# Substitutions in a minibinder against a Rhabditomorpha protein-disulfide reductase

The surface covered by the binder on this protein-disulfide reductase from Rhabditomorpha was largely helical. It presented a phenylalanine and a proline, bordered by a glycine and serine pair, several lysines, an arginine and a glutamate. The binder was a 71-residue protein with three helices. All structures and outcomes described here were computed predictions, and none was verified by measurement.

Target sequence: MSPPLLAGSLLRPFTSSAYFSGLRNAHFLASVPMKKRGVEGTLPKDYFDNKTVVVYFSAGWCGSCKFLTPKIKKFYNAVKESEAGKNLEIVWVSKDKEAAHQEEYYEKNLPDWPYIPFGDENIQKLAEKYKAVVIPVLKLVDSEGNVAHDRVRADVEAGIKADPVKTMEEWKKILKQ

Starting binder sequence: QNYYGYYSEEDERLIEEFDDAQEELAKELGLSRDEIQVIIDFVLNKYDITRSNRKKYLKEYVVEELERRAQ

Folding the sequences together gives this model.
Amino acid sequence: MSPPLLAGSLLRPFTSSAYFSGLRNAHFLASVPMKKRGVEGTLPKDYFDNKTVVVYFSAGWCGSCKFLTPKIKKFYNAVKESEAGKNLEIVWVSKDKEAAHQEEYYEKNLPDWPYIPFGDENIQKLAEKYKAVVIPVLKLVDSEGNVAHDRVRADVEAGIKADPVKTMEEWKKILKQ
Amino acid sequence: QNYYGYYSEEDERLIEEFDDAQEELAKELGLSRDEIQVIIDFVLNKYDITRSNRKKYLKEYVVEELERRAQ
Repeated sequence: MSPPLLAGSLLRPFTSSAYFSGLRNAHFLASVPMKKRGVEGTLPKDYFDNKTVVVYFSAGWCGSCKFLTPKIKKFYNAVKESEAGKNLEIVWVSKDKEAAHQEEYYEKNLPDWPYIPFGDENIQKLAEKYKAVVIPVLKLVDSEGNVAHDRVRADVEAGIKADPVKTMEEWKKILKQ
Repeated sequence: QNYYGYYSEEDERLIEEFDDAQEELAKELGLSRDEIQVIIDFVLNKYDITRSNRKKYLKEYVVEELERRAQ
């Protein structure tokens, strides 16, 4: 027992083991640069730990996004102060074609949602992963980045007409949160 | 300005007006919600539909697109 633990400690020192354990349990977005209004620099790597994450692909030039975004904002506002929705994060992935367009659209039109800065390779990587060729796209994702639920837009639209907190509870059940 | 993204009375009005028009159009055309959504997204992305003209032209553009796809 002791020699194997010491050998394990030498290869994975107790302090290093706790440190690497945190890294092995990190949310898949921990490696993605994230910005947010009111926060200097990028978000901490543990920001998405224990969060319910919806990824939203849109752009200022997107006509149909013009009508979906208000519904997402309504849904978010309705659930954010509830126990079910307090850890909801809408991660905005902009398909705007210029940095100035992304920045202006965010500042004028969007809540303080985390977003990937213009030019980061993860914009395209996530768009390919989630098949976000035609926007808007909404995906409920788990901590590994797997799609847990595809019909998020439908849930938002139905939820704002009925009981958005119940919708949040169902998402958390799907995610086993 | 930082409260959960500036949800406004204008956003509320936009939701109500557009949803009513969309639901009526789906019934009129005999399409499911999913089917009409695909066409509406295409139309909204192709044409510059503003607040001032959206109700006036949405049905016209949706019908035109459906006829085009049926060819």

## The charged border and the patch around target S64

The first mutant carried Q37->E in binder helix 2, where the glutamine lay against target R153. With this substitution, binding was predicted to stay about the same, and the starting design remained the current lead. E37 formed a salt bridge with R153 but also sat near target E157, so attraction and repulsion may have cancelled.

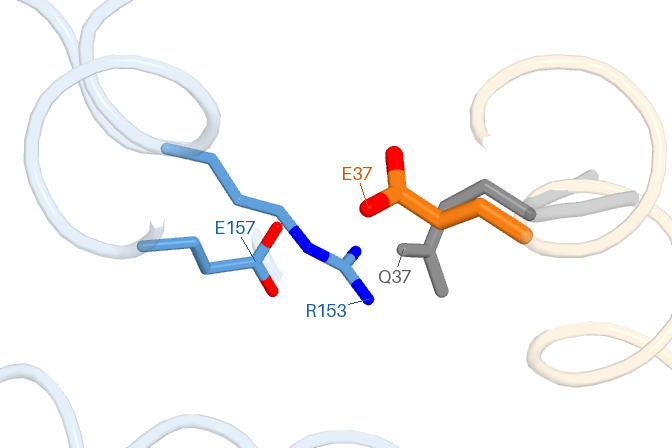
Q37->E beside target R153 and E157, with the old side chain in gray, the new one in orange and target residues in blue. Here and below, any dashes link polar atoms that lie close in one sampled model; some don't hold up in repeat predictions, and the text doesn't count them.

D11->N replaced a helix 1 aspartate that touched target P70 and paired with target K73. The mutant was expected to associate as readily as the current lead and was not retained. N11 made no steady contact, and the binder shifted. Binder L14 left target F67, among other losses, while binder D41 and N45 gained hydrogen bonds to target S64 and the I135 backbone, which perhaps compensated.

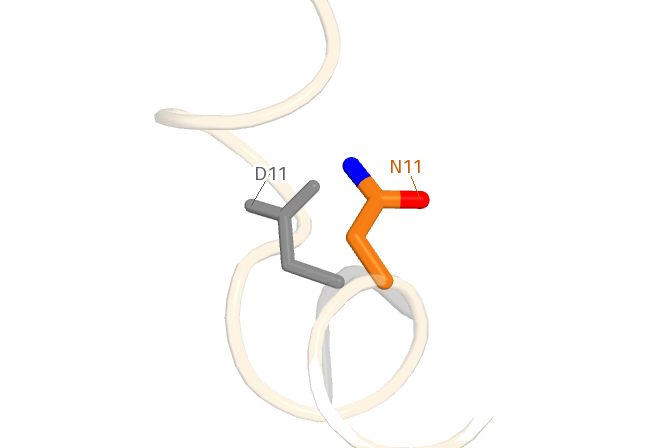
D11->N, with the old binder laid onto the new pose and no target residue near enough to draw.

Y4->R + D19->N changed a loop tyrosine that grazed target P111 and a helix 1 aspartate that bridged target K71 and K161. If tested, this mutant was expected to finish far behind the current lead. It could not be placed reliably on the target. Losing an acid and adding a base plausibly suited the lysine-rich surface poorly, although this mutant did not separate the effects.

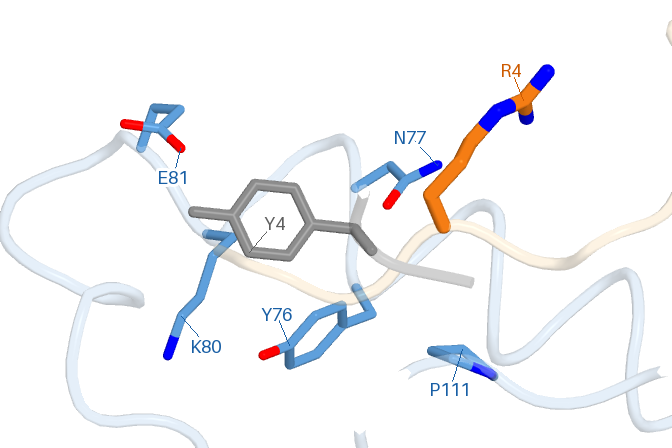
Y4->R, laid onto the earlier design's pose, with target Y76, N77, K80, E81 and P111.

In Y7->Q + D41->Q + I49->W, the original tyrosine rested on target K73 and K74, the aspartate touched target S64 and paired with R153, and the isoleucine only brushed target F67. Introducing these substitutions was predicted to weaken binding greatly. No dependable pose emerged. Loss of the R153 salt bridge may have contributed, but no single substitution could be blamed.

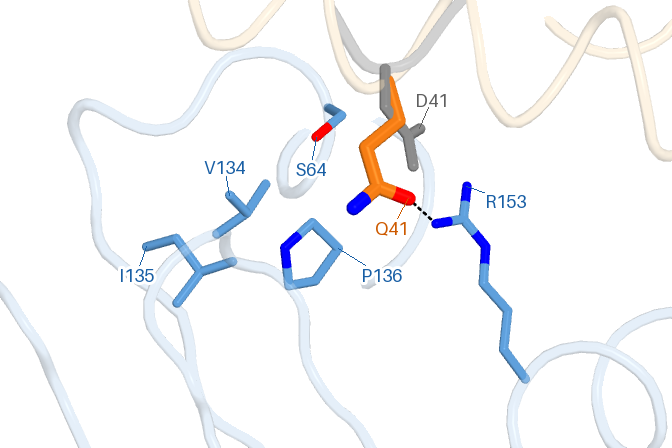
D41->Q with target S64, V134, I135, P136 and R153.

L44->N put a polar side chain in place of a helix 2 leucine lying against target S64 and F67. The modelled mutant associated about as readily as the current lead, which was kept. N44 left F67, touched target G63 and hydrogen-bonded to S64. The binder shifted, drawing its Y7 off target K73 and K74 and bringing its I15 onto F67, so gains apparently balanced losses.

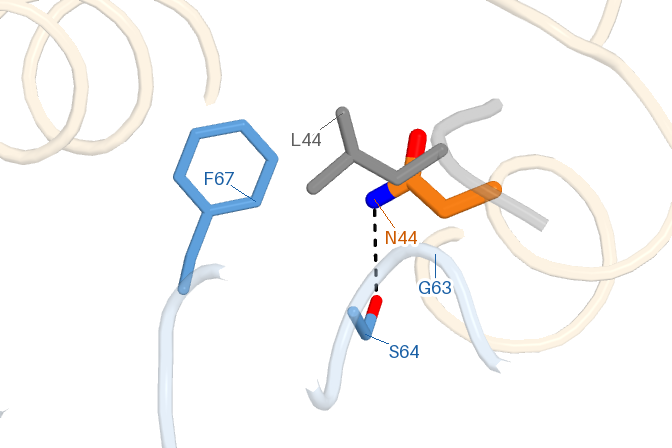
L44->N with target G63, S64 and F67.

D19->N alone neutralized the binder aspartate paired with target K71 and K161. In a test, it was expected to fall far behind the current lead. No reliable pose was found. Because asparagine is close to aspartate in size, the negative charge was probably what mattered, and its loss could account for the earlier result with Y4->R + D19->N.

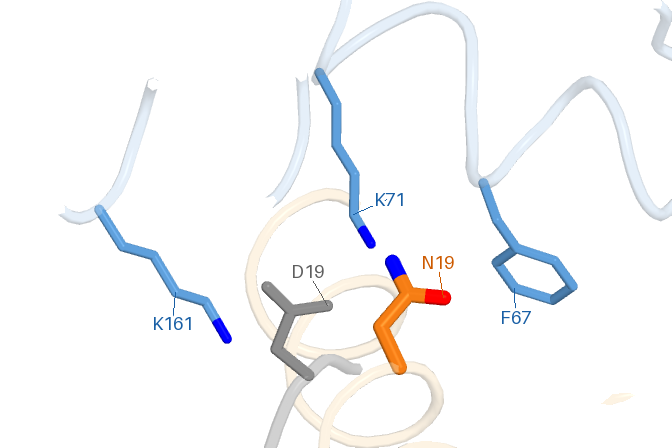
D19->N with target F67, K71 and K161.

## Target F67 and the side bearing R153 and E157

L44->A + R54->I + Y57->K altered the leucine on target S64 and F67, a helix 3 arginine also on F67, and a helix 3 tyrosine with no persistent target contact. With these substitutions, binding was predicted to improve, and the mutant became the current lead. A44 still touched S64, I54 lay against F67 and K57 made no steady contact, while binder G5 lost its backbone hydrogen bond to target K73. Isoleucine may have offered the aromatic ring a better nonpolar partner, but its contribution was not isolated.

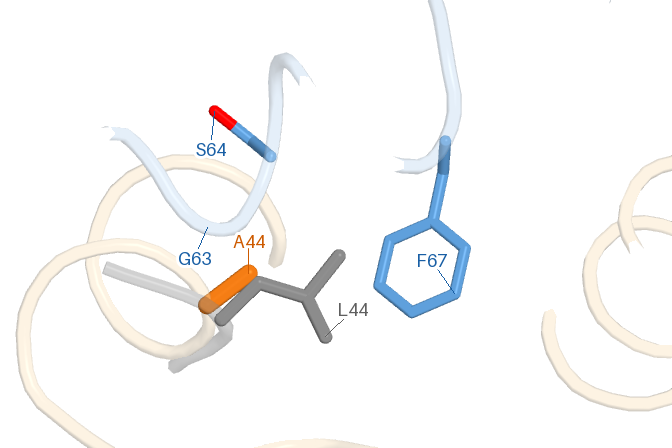
L44->A with target G63, S64 and F67.

Q37->E was then made in this new background, where the glutamine still lay against target R153. The mutant was predicted to associate less readily than the current lead. As before, E37 paired with R153 while approaching target E157. Repulsion may have prevailed this time, although the contacts did not explain the difference between backgrounds.

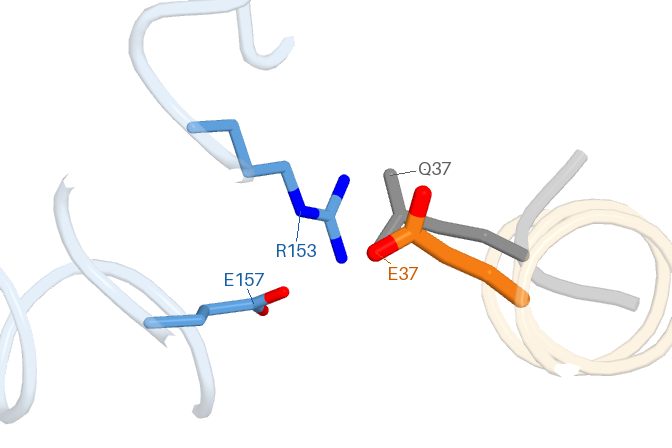
Q37->E with target R153 and E157.

Y4->Q + F18->I replaced the loop tyrosine, now against target E107, and a helix 1 phenylalanine on target F67. If tested, the mutant was expected to come out level with the current lead, and it was not carried forward. Q4 only skimmed target E107 and K108, while I18 kept the F67 contact. Binder I40 replaced L14 on that ring, and binder G5 gained backbone hydrogen bonds to target K73 and K108, possibly offsetting the smaller side chains.

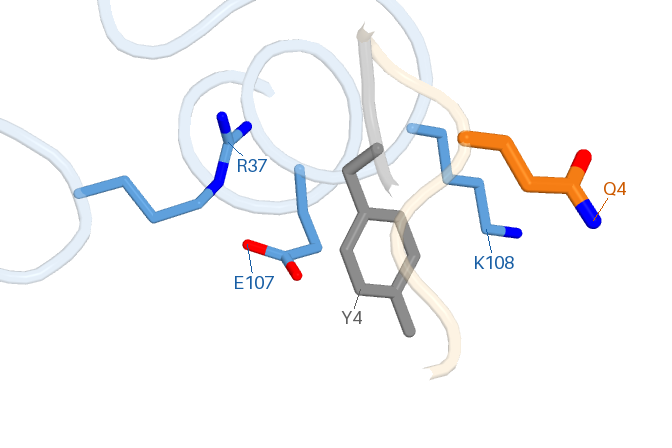
Y4->Q with target R37, E107 and K108.

R33->K exchanged a helix 2 arginine that paired with target E157 and lay near the positive charges of target K71 and K161. This substitution was predicted to strengthen binding, and the mutant became the current lead. K33 kept the salt bridge without approaching either lysine, which suggested relief of repulsion.

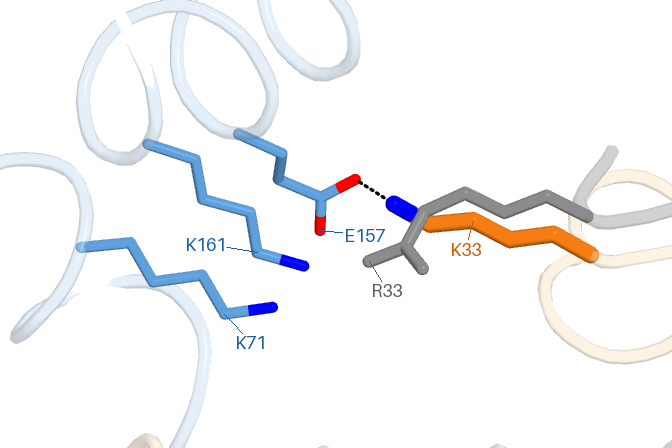
R33->K with target K71, E157 and K161.

## The target helix from F67 to K74 and its neighbours

E12->N + I54->A removed a helix 1 glutamate paired with target K74 and shortened the isoleucine on target F67. The mutant was predicted to associate far less readily than the current lead. Its position on the target was uncertain. Loss of charge pairing, nonpolar packing or both could have been responsible.

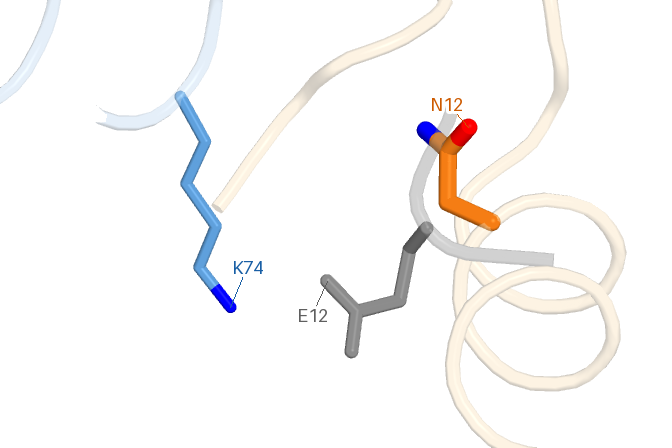
E12->N, laid onto the earlier design's pose, with target K74.

F18->W + Q37->H changed the phenylalanine on target F67 and the glutamine that now touched target R153 and hydrogen-bonded to E157. A test was expected to place this mutant behind the current lead. W18 reached target S64 as well as F67, and H37 stayed against R153 without the hydrogen bond. Either the bulkier ring or the lost bond might explain the decline.

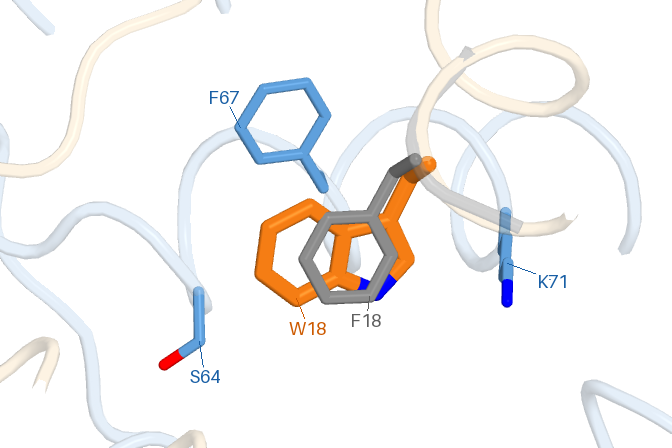
F18->W with target S64, F67 and K71.

Y6->K + F18->Y replaced a loop tyrosine in marginal contact with target K73 and added a hydroxyl to the ring on target F67. With both introduced, binding was predicted to improve, and this mutant became the current lead. K6 remained marginal, whereas Y18 kept the F67 contact and hydrogen-bonded to target R153. That bond was a plausible cause, though neither substitution was examined alone. Elsewhere, binder A44 reached F67, and binder K33 lost its salt bridge to target E157 and approached K161.

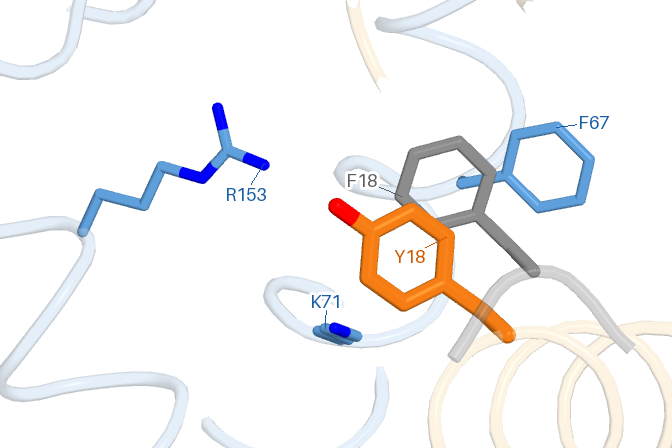
F18->Y with target F67, K71 and R153.

E12->D + I15->Y + Q37->R altered the glutamate paired with target K74, a helix 1 isoleucine nestled among target P70, K71 and K74, and the glutamine now hydrogen-bonded to target R153. In the model, the mutant associated far less readily than the current lead. D12 kept the salt bridge, and Y15 hydrogen-bonded to K74 and reached target I160. Binder R37 paired with target E157 but sat beside the like charge of R153. Binder Y18 lost its bond to R153 and binder D19 its bridge to target K161, suggesting that the larger side chains disturbed neighbouring interactions.

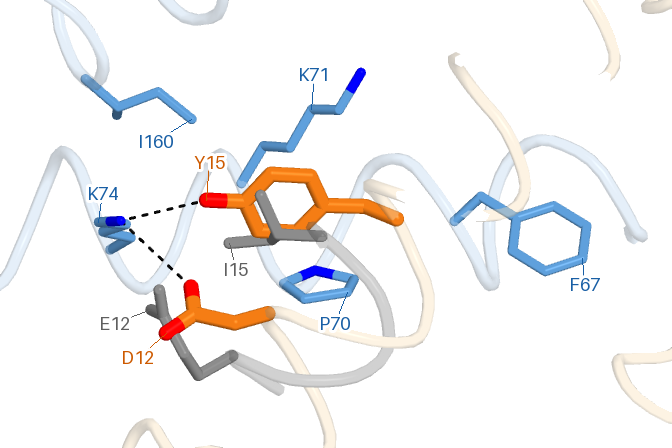
I15->Y + E12->D with target F67, P70, K71, K74 and I160.

L58->A truncated a helix 3 leucine resting on target F67. If tested, it was expected to come out far behind the current lead. A58 had no steady target contact, binder Y18 lost its hydrogen bond to target R153, and binder T50 left target K66. The leucine probably both covered F67 and supported the surrounding interface.

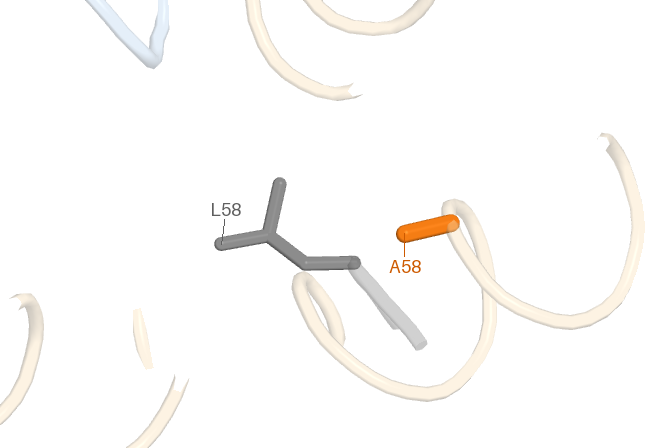
L58->A, with the old binder laid onto the new pose and no target residue near enough to draw.

## The whole interface

The best design carried Y6->K + F18->Y + R33->K + L44->A + R54->I + Y57->K. It was predicted to bind far better than the starting design, and its interface was modelled with confidence.

Final binder sequence: QNYYGKYSEEDERLIEEYDDAQEELAKELGLSKDEIQVIIDFVANKYDITRSNIKKKLKEYVVEELERRAQ

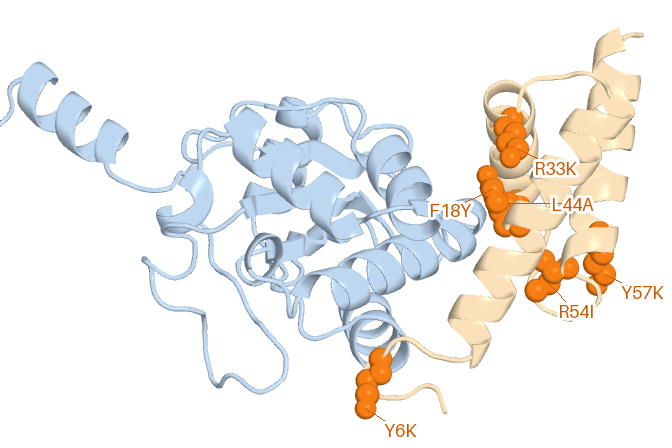
The final complex, with the target in pale blue, the binder in pale orange and side chains differing from the start as orange spheres.

The predictions favored a nonpolar enclosure for target F67, formed by binder L14, Y18, A44, I54 and L58, with I15 against target P70. Leucine at position 58 had the clearest support, whereas position 44 tolerated small or polar residues. Tyrosine at position 18 combined ring packing with a hydrogen bond to target R153.

Around this centre, the predictions favored acids facing the target's bases, above all binder D19 between target K71 and K161. Binder E12 on target K74 and D41 on R153 were supported only by combined substitutions, and the charge of binder D11 was dispensable. Binder N45, never varied, hydrogen-bonded to target G63 and S64. Among the mixed charges near target E157, lysine was preferred to arginine at binder position 33, and no replacement bettered neutral glutamine at 37. The predictions argued against neutralizing D19, shortening L58 or placing a charge at 37 and, less certainly, against tyrosine at 15, tryptophan at 18 or alanine at 54.